# Substitutions in a minibinder against an SH3b domain

The binder covered a surface of its target, an SH3b domain-containing protein, made mostly of loops. This surface offered a strand with backbone available for pairing, a patch of prolines and tyrosines, and an acidic loop.

Target sequence: MSTERVEEVGRAGGTGDGGGAAPAATAEALRYYSVAPGVRLNVRSGPGTGYSVVRLLPEGARIQIYCQTPGTSVSGPYGTSNIWDNIGDGEYVSDAYVQTGSDGYVRPRCA

Starting design, 92 residues: NPPVEGGSVEAAVKLLRISRIEFLELSPNRQRAMIRWARDNYRAFLREARSGAKKERVRRELLRGAKRLARFPGISPAALAEARRFIRELRQ

Here is the predicted structure of the unmutated complex.
Amino acid sequence: MSTERVEEVGRAGGTGDGGGAAPAATAEALRYYSVAPGVRLNVRSGPGTGYSVVRLLPEGARIQIYCQTPGTSVSGPYGTSNIWDNIGDGEYVSDAYVQTGSDGYVRPRCA
Amino acid sequence: NPPVEGGSVEAAVKLLRISRIEFLELSPNRQRAMIRWARDNYRAFLREARSGAKKERVRRELLRGAKRLARFPGISPAALAEARRFIRELRQ
Repeated sequence: MSTERVEEVGRAGGTGDGGGAAPAATAEALRYYSVAPGVRLNVRSGPGTGYSVVRLLPEGARIQIYCQTPGTSVSGPYGTSNIWDNIGDGEYVSDAYVQTGSDGYVRPRCA
Repeated sequence: NPPVEGGSVEAAVKLLRISRIEFLELSPNRQRAMIRWARDNYRAFLREARSGAKKERVRRELLRGAKRLARFPGISPAALAEARRFIRELRQ
């Protein structure tokens, strides 16, 4: 989703490409993403299958992704991925089960 | 430990009910991966299933889903090929 625009005409100002800088909405928007239907997805305390399961998401869950980080590689309905989605304090799910539409990162890296 | 506590041919059936809009938002690789995942769950189901009636219901549901995806305008060539292979398998 690209909301950045540069053609705010007034290039006369020259400095500050004023028109081009409106990306904030995409970074701050906490979109909901669907988890693959028909599964109860493990929520883990860290970005990997070696971390403790802290809860299960119910079938049909929708989640918000706060940040993403690499971890254990998982093969799921949306392909093989080492990306893990932070969905709350100490809560991570494998991106291989989350319908983001992308093979890569859609949110900033976790710290 | 797997990242999912459940996974099944029922999950595969539900996955193939994806809307055209949501499906086309997936990259070509993810479109193909989704169809392959459904096929893998079907094959796993067939190895365990004892009920002919359940096998037939599942086969019919998956066939309907795969045919539906194959007809989506805009489906990637790789995903279309995968859908057609799965359709042939389901018609066995």

The binder's N-terminal loop paired with the backbone of target R40 and N42. Its first helix lay over target P37 and G38, while its third helix met target P77 and Y78 and reached toward D95 and D103. Every structure and outcome here reflects a prediction of the interface, with nothing measured in a lab. A script chose the substitutions, each time starting from the running best.

## Design 1: E22D/L26M

Upon E22D/L26M, the complex was predicted to form much more readily. Binder L26, in the loop before helix 3, had rested against target Y78. Methionine kept that contact and also reached target G101, whose backbone now hydrogen-bonded to that of binder S27. Position 22, in helix 2, only grazed target Q99 before and after. The flexible methionine may have seated the loop better, though neither substitution was tested alone. Both were carried forward.

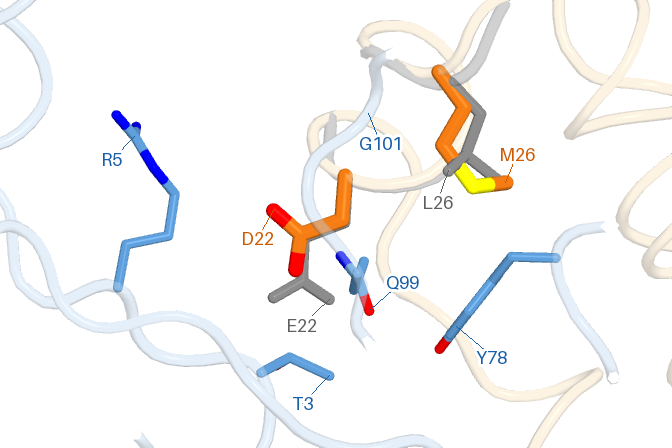
L26M and E22D near target Y78, Q99 and G101, with old side chains gray, new ones orange and target residues blue. Dashes in these pictures mark polar contacts in a single prediction; the discussion ignores those that don't recur across predictions.

## Design 2: S19F/R30F

In silico, S19F/R30F sharply lowered affinity, leaving no reliable placement for the binder. Its loop residue S19 had made no lasting contact, but R30, in helix 3, had formed salt bridges with target D95 and D103 and hydrogen bonds to nearby backbone. A phenylalanine side chain can do neither, which probably contributed.

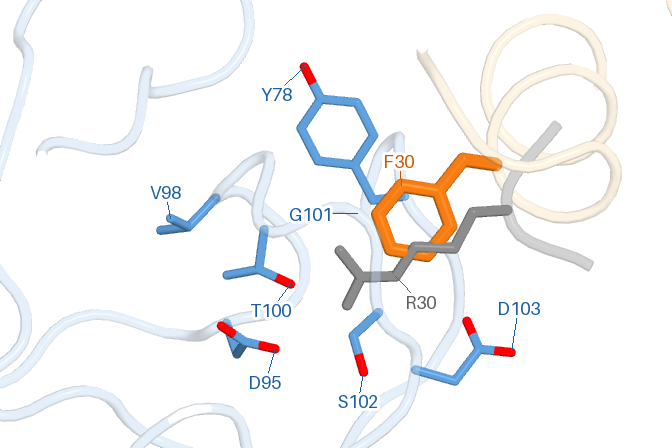
R30F beside target Y78, D95, S102 and D103.

## Design 3: K14R/R30E

One would expect K14R/R30E to bind far more weakly than the running best. In helix 1, arginine preserved the salt bridge from binder position 14 to target E59. Glutamate at 30, however, put a negative charge beside target D103, and binder S27 lost its hydrogen bonds to that loop. Charge repulsion seemed the likelier cause.

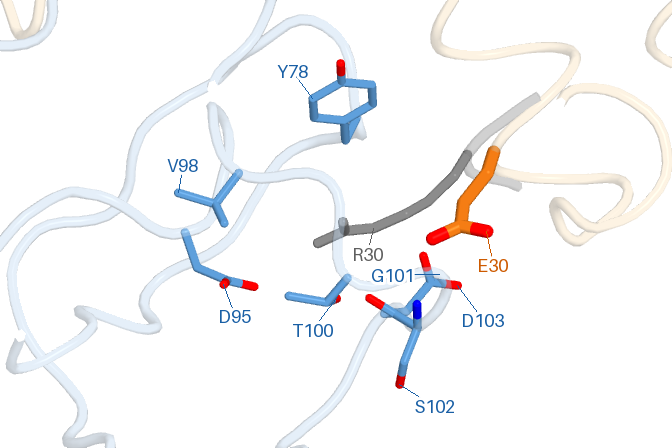
R30E beside target D95, S102 and D103.

## Design 4: N1D/L15Y

With N1D/L15Y, the modelled complex formed much less readily, and its geometry was uncertain. Binder N1 had hydrogen-bonded to the backbone of target T49, while L15, in helix 1, had nestled among target P37, P77 and Y78. Tyrosine may have been too bulky there, but the new terminal charge could also have mattered.

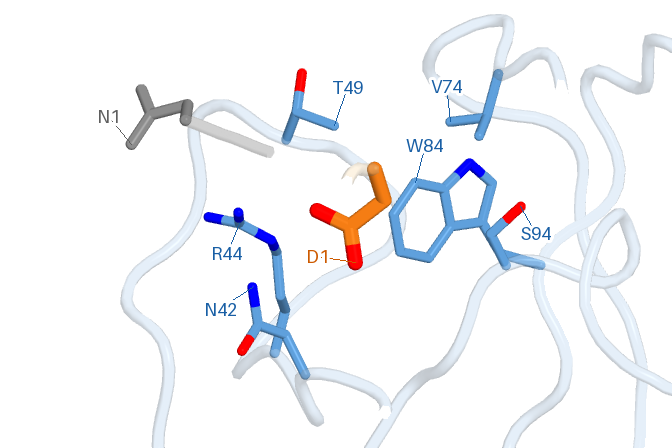
N1D laid onto the earlier design's pose, near target N42, R44 and T49.

## Design 5: D22Y/R30Y

D22Y/R30Y greatly reduced predicted affinity, and no convincing complex emerged. Binder D22 had only brushed target Q99, so the greater cost probably came from removing R30's charge and hydrogen bonds from the target's acidic loop.

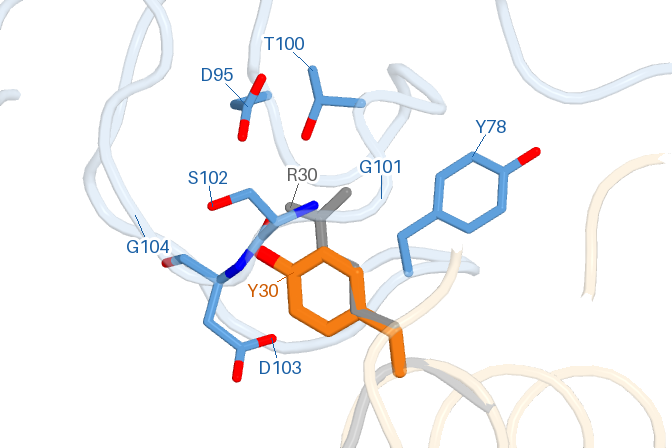
R30Y laid onto the earlier design's pose, near target Y78, D95 and D103.

## Design 6: I21A/D40N

The I21A/D40N variant was expected to bind more tightly, and it became the running best. Neither binder position, in helices 2 and 3 respectively, held a steady contact before or after. Elsewhere, binder A33 and M34 settled against target Y78, while the N-terminal loop gave up some contacts. The effect was presumably indirect, and the contacts did not reveal its cause.

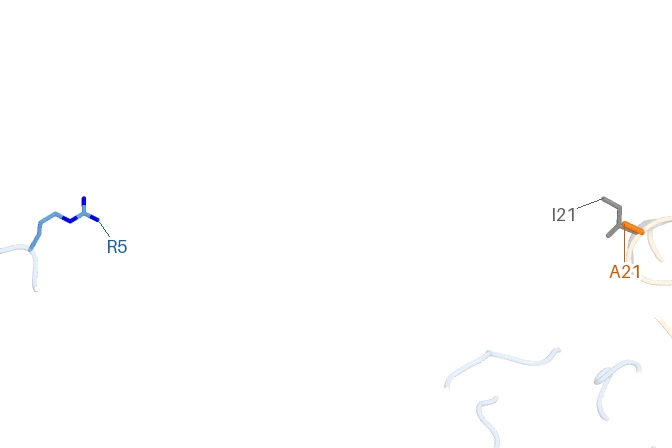
I21A with target R5.

## Design 7: I18L/S27N

Upon I18L/S27N, the complex was predicted to form far less readily. Binder S27 had hydrogen-bonded to target G101 and D103, whereas asparagine merely skimmed D103. Binder loop position 18 stayed peripheral, although L15 lost contact with target Y78. Serine's short hydroxyl side chain may have suited the close approach to the acidic loop better than an amide.

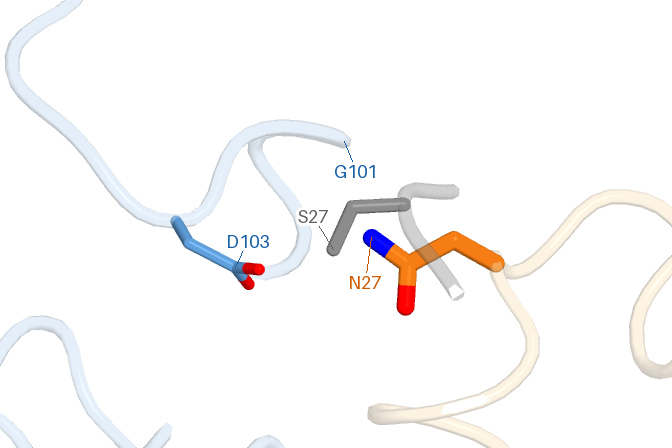
S27N beside target G101 and D103.

## Design 8: P3Q/W37V

In silico, P3Q/W37V cut affinity severely, with no dependable binding arrangement. Binder P3 had lain against target V74 and Y97, and W37, in helix 3, had covered target G76 and P77. Polar glutamine and small valine probably replaced these ring surfaces poorly, though their effects could not be separated.

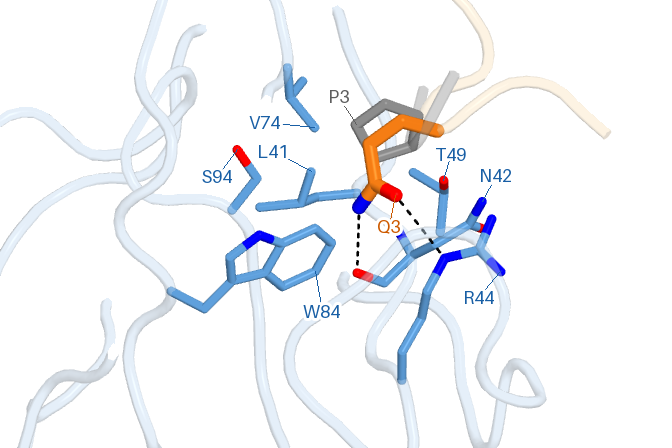
P3Q near target L41, N42 and V74.

## Design 9: P3V/I18L

One would expect P3V/I18L to bind much more weakly than the running best. Valine at binder position 3 kept neither proline's packing nor its backbone hydrogen bond to target N42, and binder L18 made no lasting contact. Proline's rigidity may have held the loop ready for pairing, but I18L, also present in design 7, could have shared the blame.

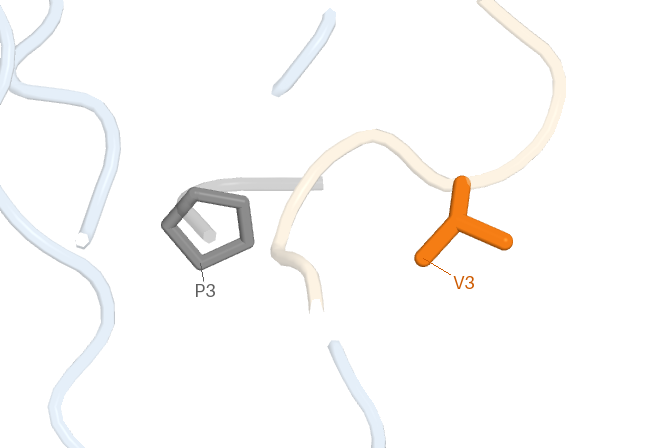
P3V, with the old binder laid onto the new pose.

## Design 10: N29Q/A33M

With N29Q/A33M, both in helix 3, the computed complex formed far less readily. The longer glutamine lost binder N29's hydrogen bond to target D103. Binder A33 had fitted against target Y78, whereas methionine only brushed target P77 and G79, and binder L15 also left Y78. This helix face may have lain too close to the target for longer side chains.

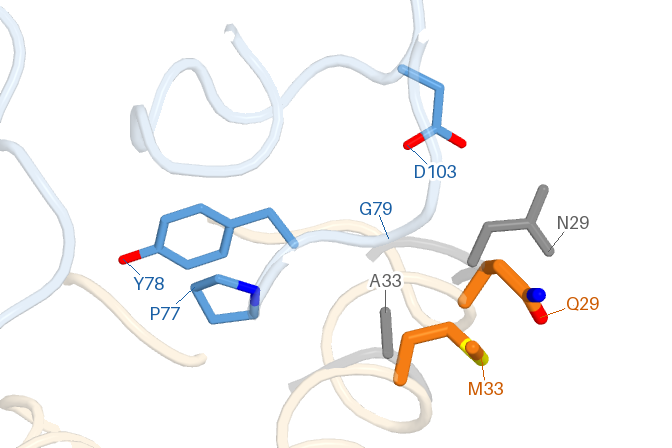
A33M and N29Q near target P77, Y78, G79 and D103.

## Design 11: P3M/R30Y

P3M/R30Y lowered predicted affinity by a wide margin. Binder M3 lost proline's hold on the target. Binder Y30 still met target Y78 and hydrogen-bonded to the backbone of target S102, but the salt bridges were gone. Both ends of the interface appeared to suffer.

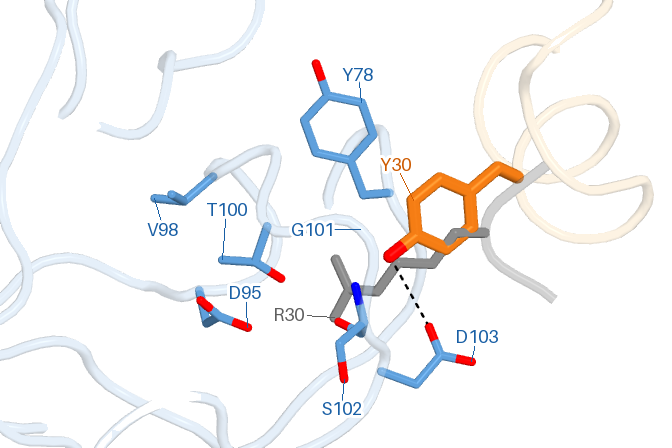
R30Y among target Y78, D95, S102 and D103.

## Design 12: E25D/N29S

The E25D/N29S variant was expected to bind far more weakly. Binder position 25, in helix 2, remained marginal, while serine at 29 lost the hydrogen bond to target D103. Binder M26 and S27 also let go of target G101. Since glutamine had missed the D103 bond too, asparagine may have had just the necessary reach.

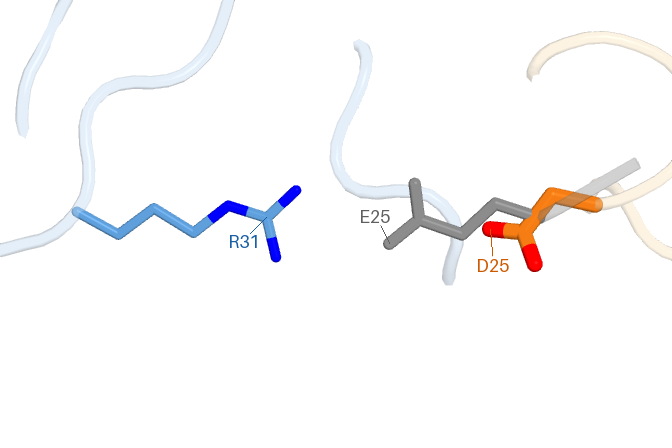
E25D beside target R31.

## Design 13: N1E/M26L

Upon N1E/M26L, the modelled complex formed much less readily. Binder E1 gained a salt bridge to target R44, where asparagine had only grazed target T49. Leucine at 26 kept target Y78 but exchanged G101 for Q99. Together with design 1, this suggested a preference for methionine, although a cost from N1E could not be excluded.

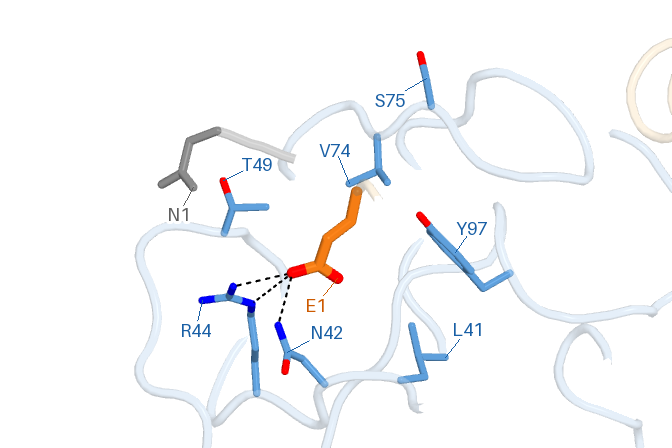
N1E near target N42, R44 and T49, with the old binder laid onto the new pose.

## Design 14: A11V/D22A

In silico, A11V/D22A lowered affinity. In helix 1, binder A11 had sat against target G38, and valine met V39 instead. Alanine at 22 removed the hydrogen bond that binder D22 had by now formed with target Q99, and binder M34 lost its backbone bond to target P77. Either added bulk or lost polarity could have been responsible.

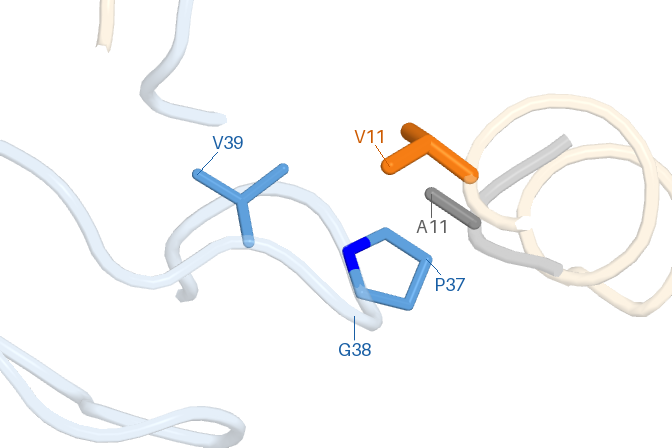
A11V beside target P37, G38 and V39.

## Design 15: L15Y/R30W

One would expect L15Y/R30W to bind much more weakly, and the binder could not be placed with confidence. It had lost both the leucine between target P37 and P77 and the arginine at the acidic loop. Like the other aromatics tried at 30, tryptophan offered no positive charge, a plausible part of the explanation.

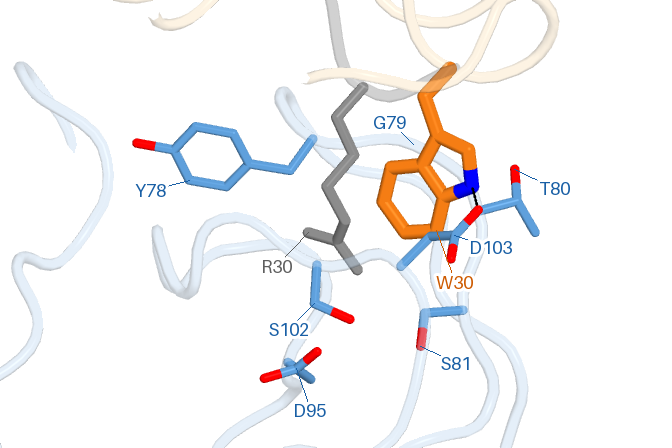
R30W near target Y78, D95 and D103.

## Design 16: A11L/L15F

With A11L/L15F, the complex was predicted to form far less readily. Binder position 11 again shifted from target G38 to V39. Phenylalanine at 15 kept target P37 and P77 but traded Y78 for A36. The larger side chains may have displaced helix 1, since binder K14 also slipped from target P37 to G38.

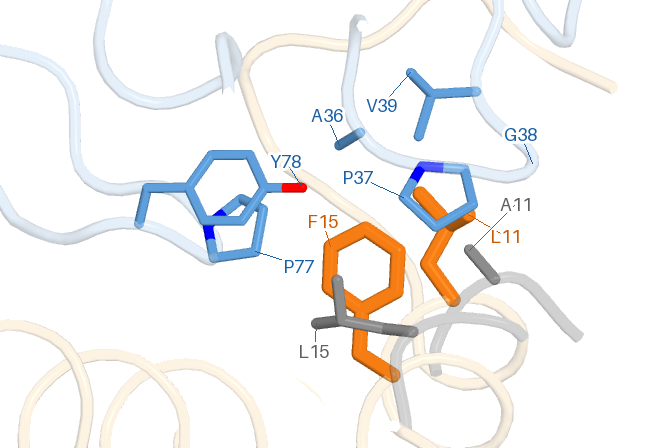
L15F and A11L near target A36, P37, G38, V39, P77 and Y78.

## Design 17: A44K/K54R

A44K/K54R raised predicted affinity, and both substitutions were kept. These binder positions, in helices 3 and 4, had no persistent target contact in either form. Binder R30 exchanged a hydrogen bond to the backbone of target Y78 for one to that of D95, but the contacts offered no clear explanation for the gain.

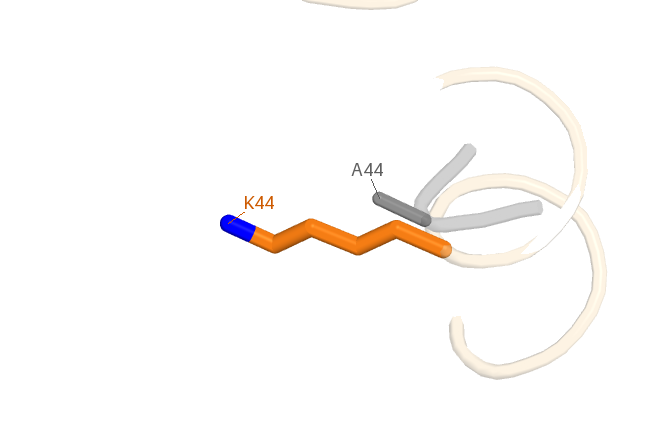
A44K on the binder.

## The design with I21A/E22D/L26M/D40N/A44K/K54R

Design 17 was the overall best, combining its own substitutions with those of designs 1 and 6. It was predicted to bind far more tightly than the start, through a confidently modelled interface.

Final sequence: NPPVEGGSVEAAVKLLRISRADFLEMSPNRQRAMIRWARNNYRKFLREARSGARKERVRRELLRGAKRLARFPGISPAALAEARRFIRELRQ

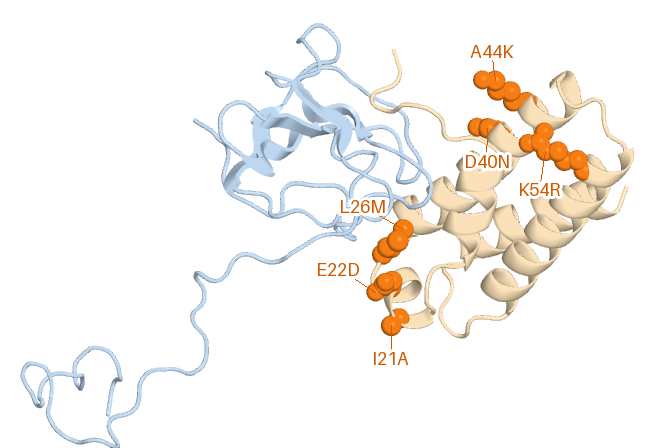
The final complex, with the target pale blue, the binder pale orange and side chains that differ from the start as orange spheres.

## What this target wants from a binder

Because substitutions came in pairs, preferences at single positions remain inferences. At the target's acidic loop, the predictions favored arginine at binder position 30, pairing with target D95 and donating hydrogen bonds to nearby backbone. Every design with an aromatic or acidic residue there fared much worse. Around it, they favored short polar side chains, with binder S27 and N29 meeting target D103 and binder D22 meeting target Q99, and a flexible M26 spanning target Y78 and G101.

Across the target's proline and tyrosine patch, the predictions favored a close fit: alanine at binder positions 11 and 33, leucine at 15 and a broad tryptophan at 37. Along the target's strand, they favored proline at binder position 3, with the neighboring backbone free to pair. They argued against replacing that proline, enlarging binder positions 11, 15 or 33, or changing side-chain length at 27 or 29. Substitutions outside the interface also brought predicted gains when these anchoring residues were left in place.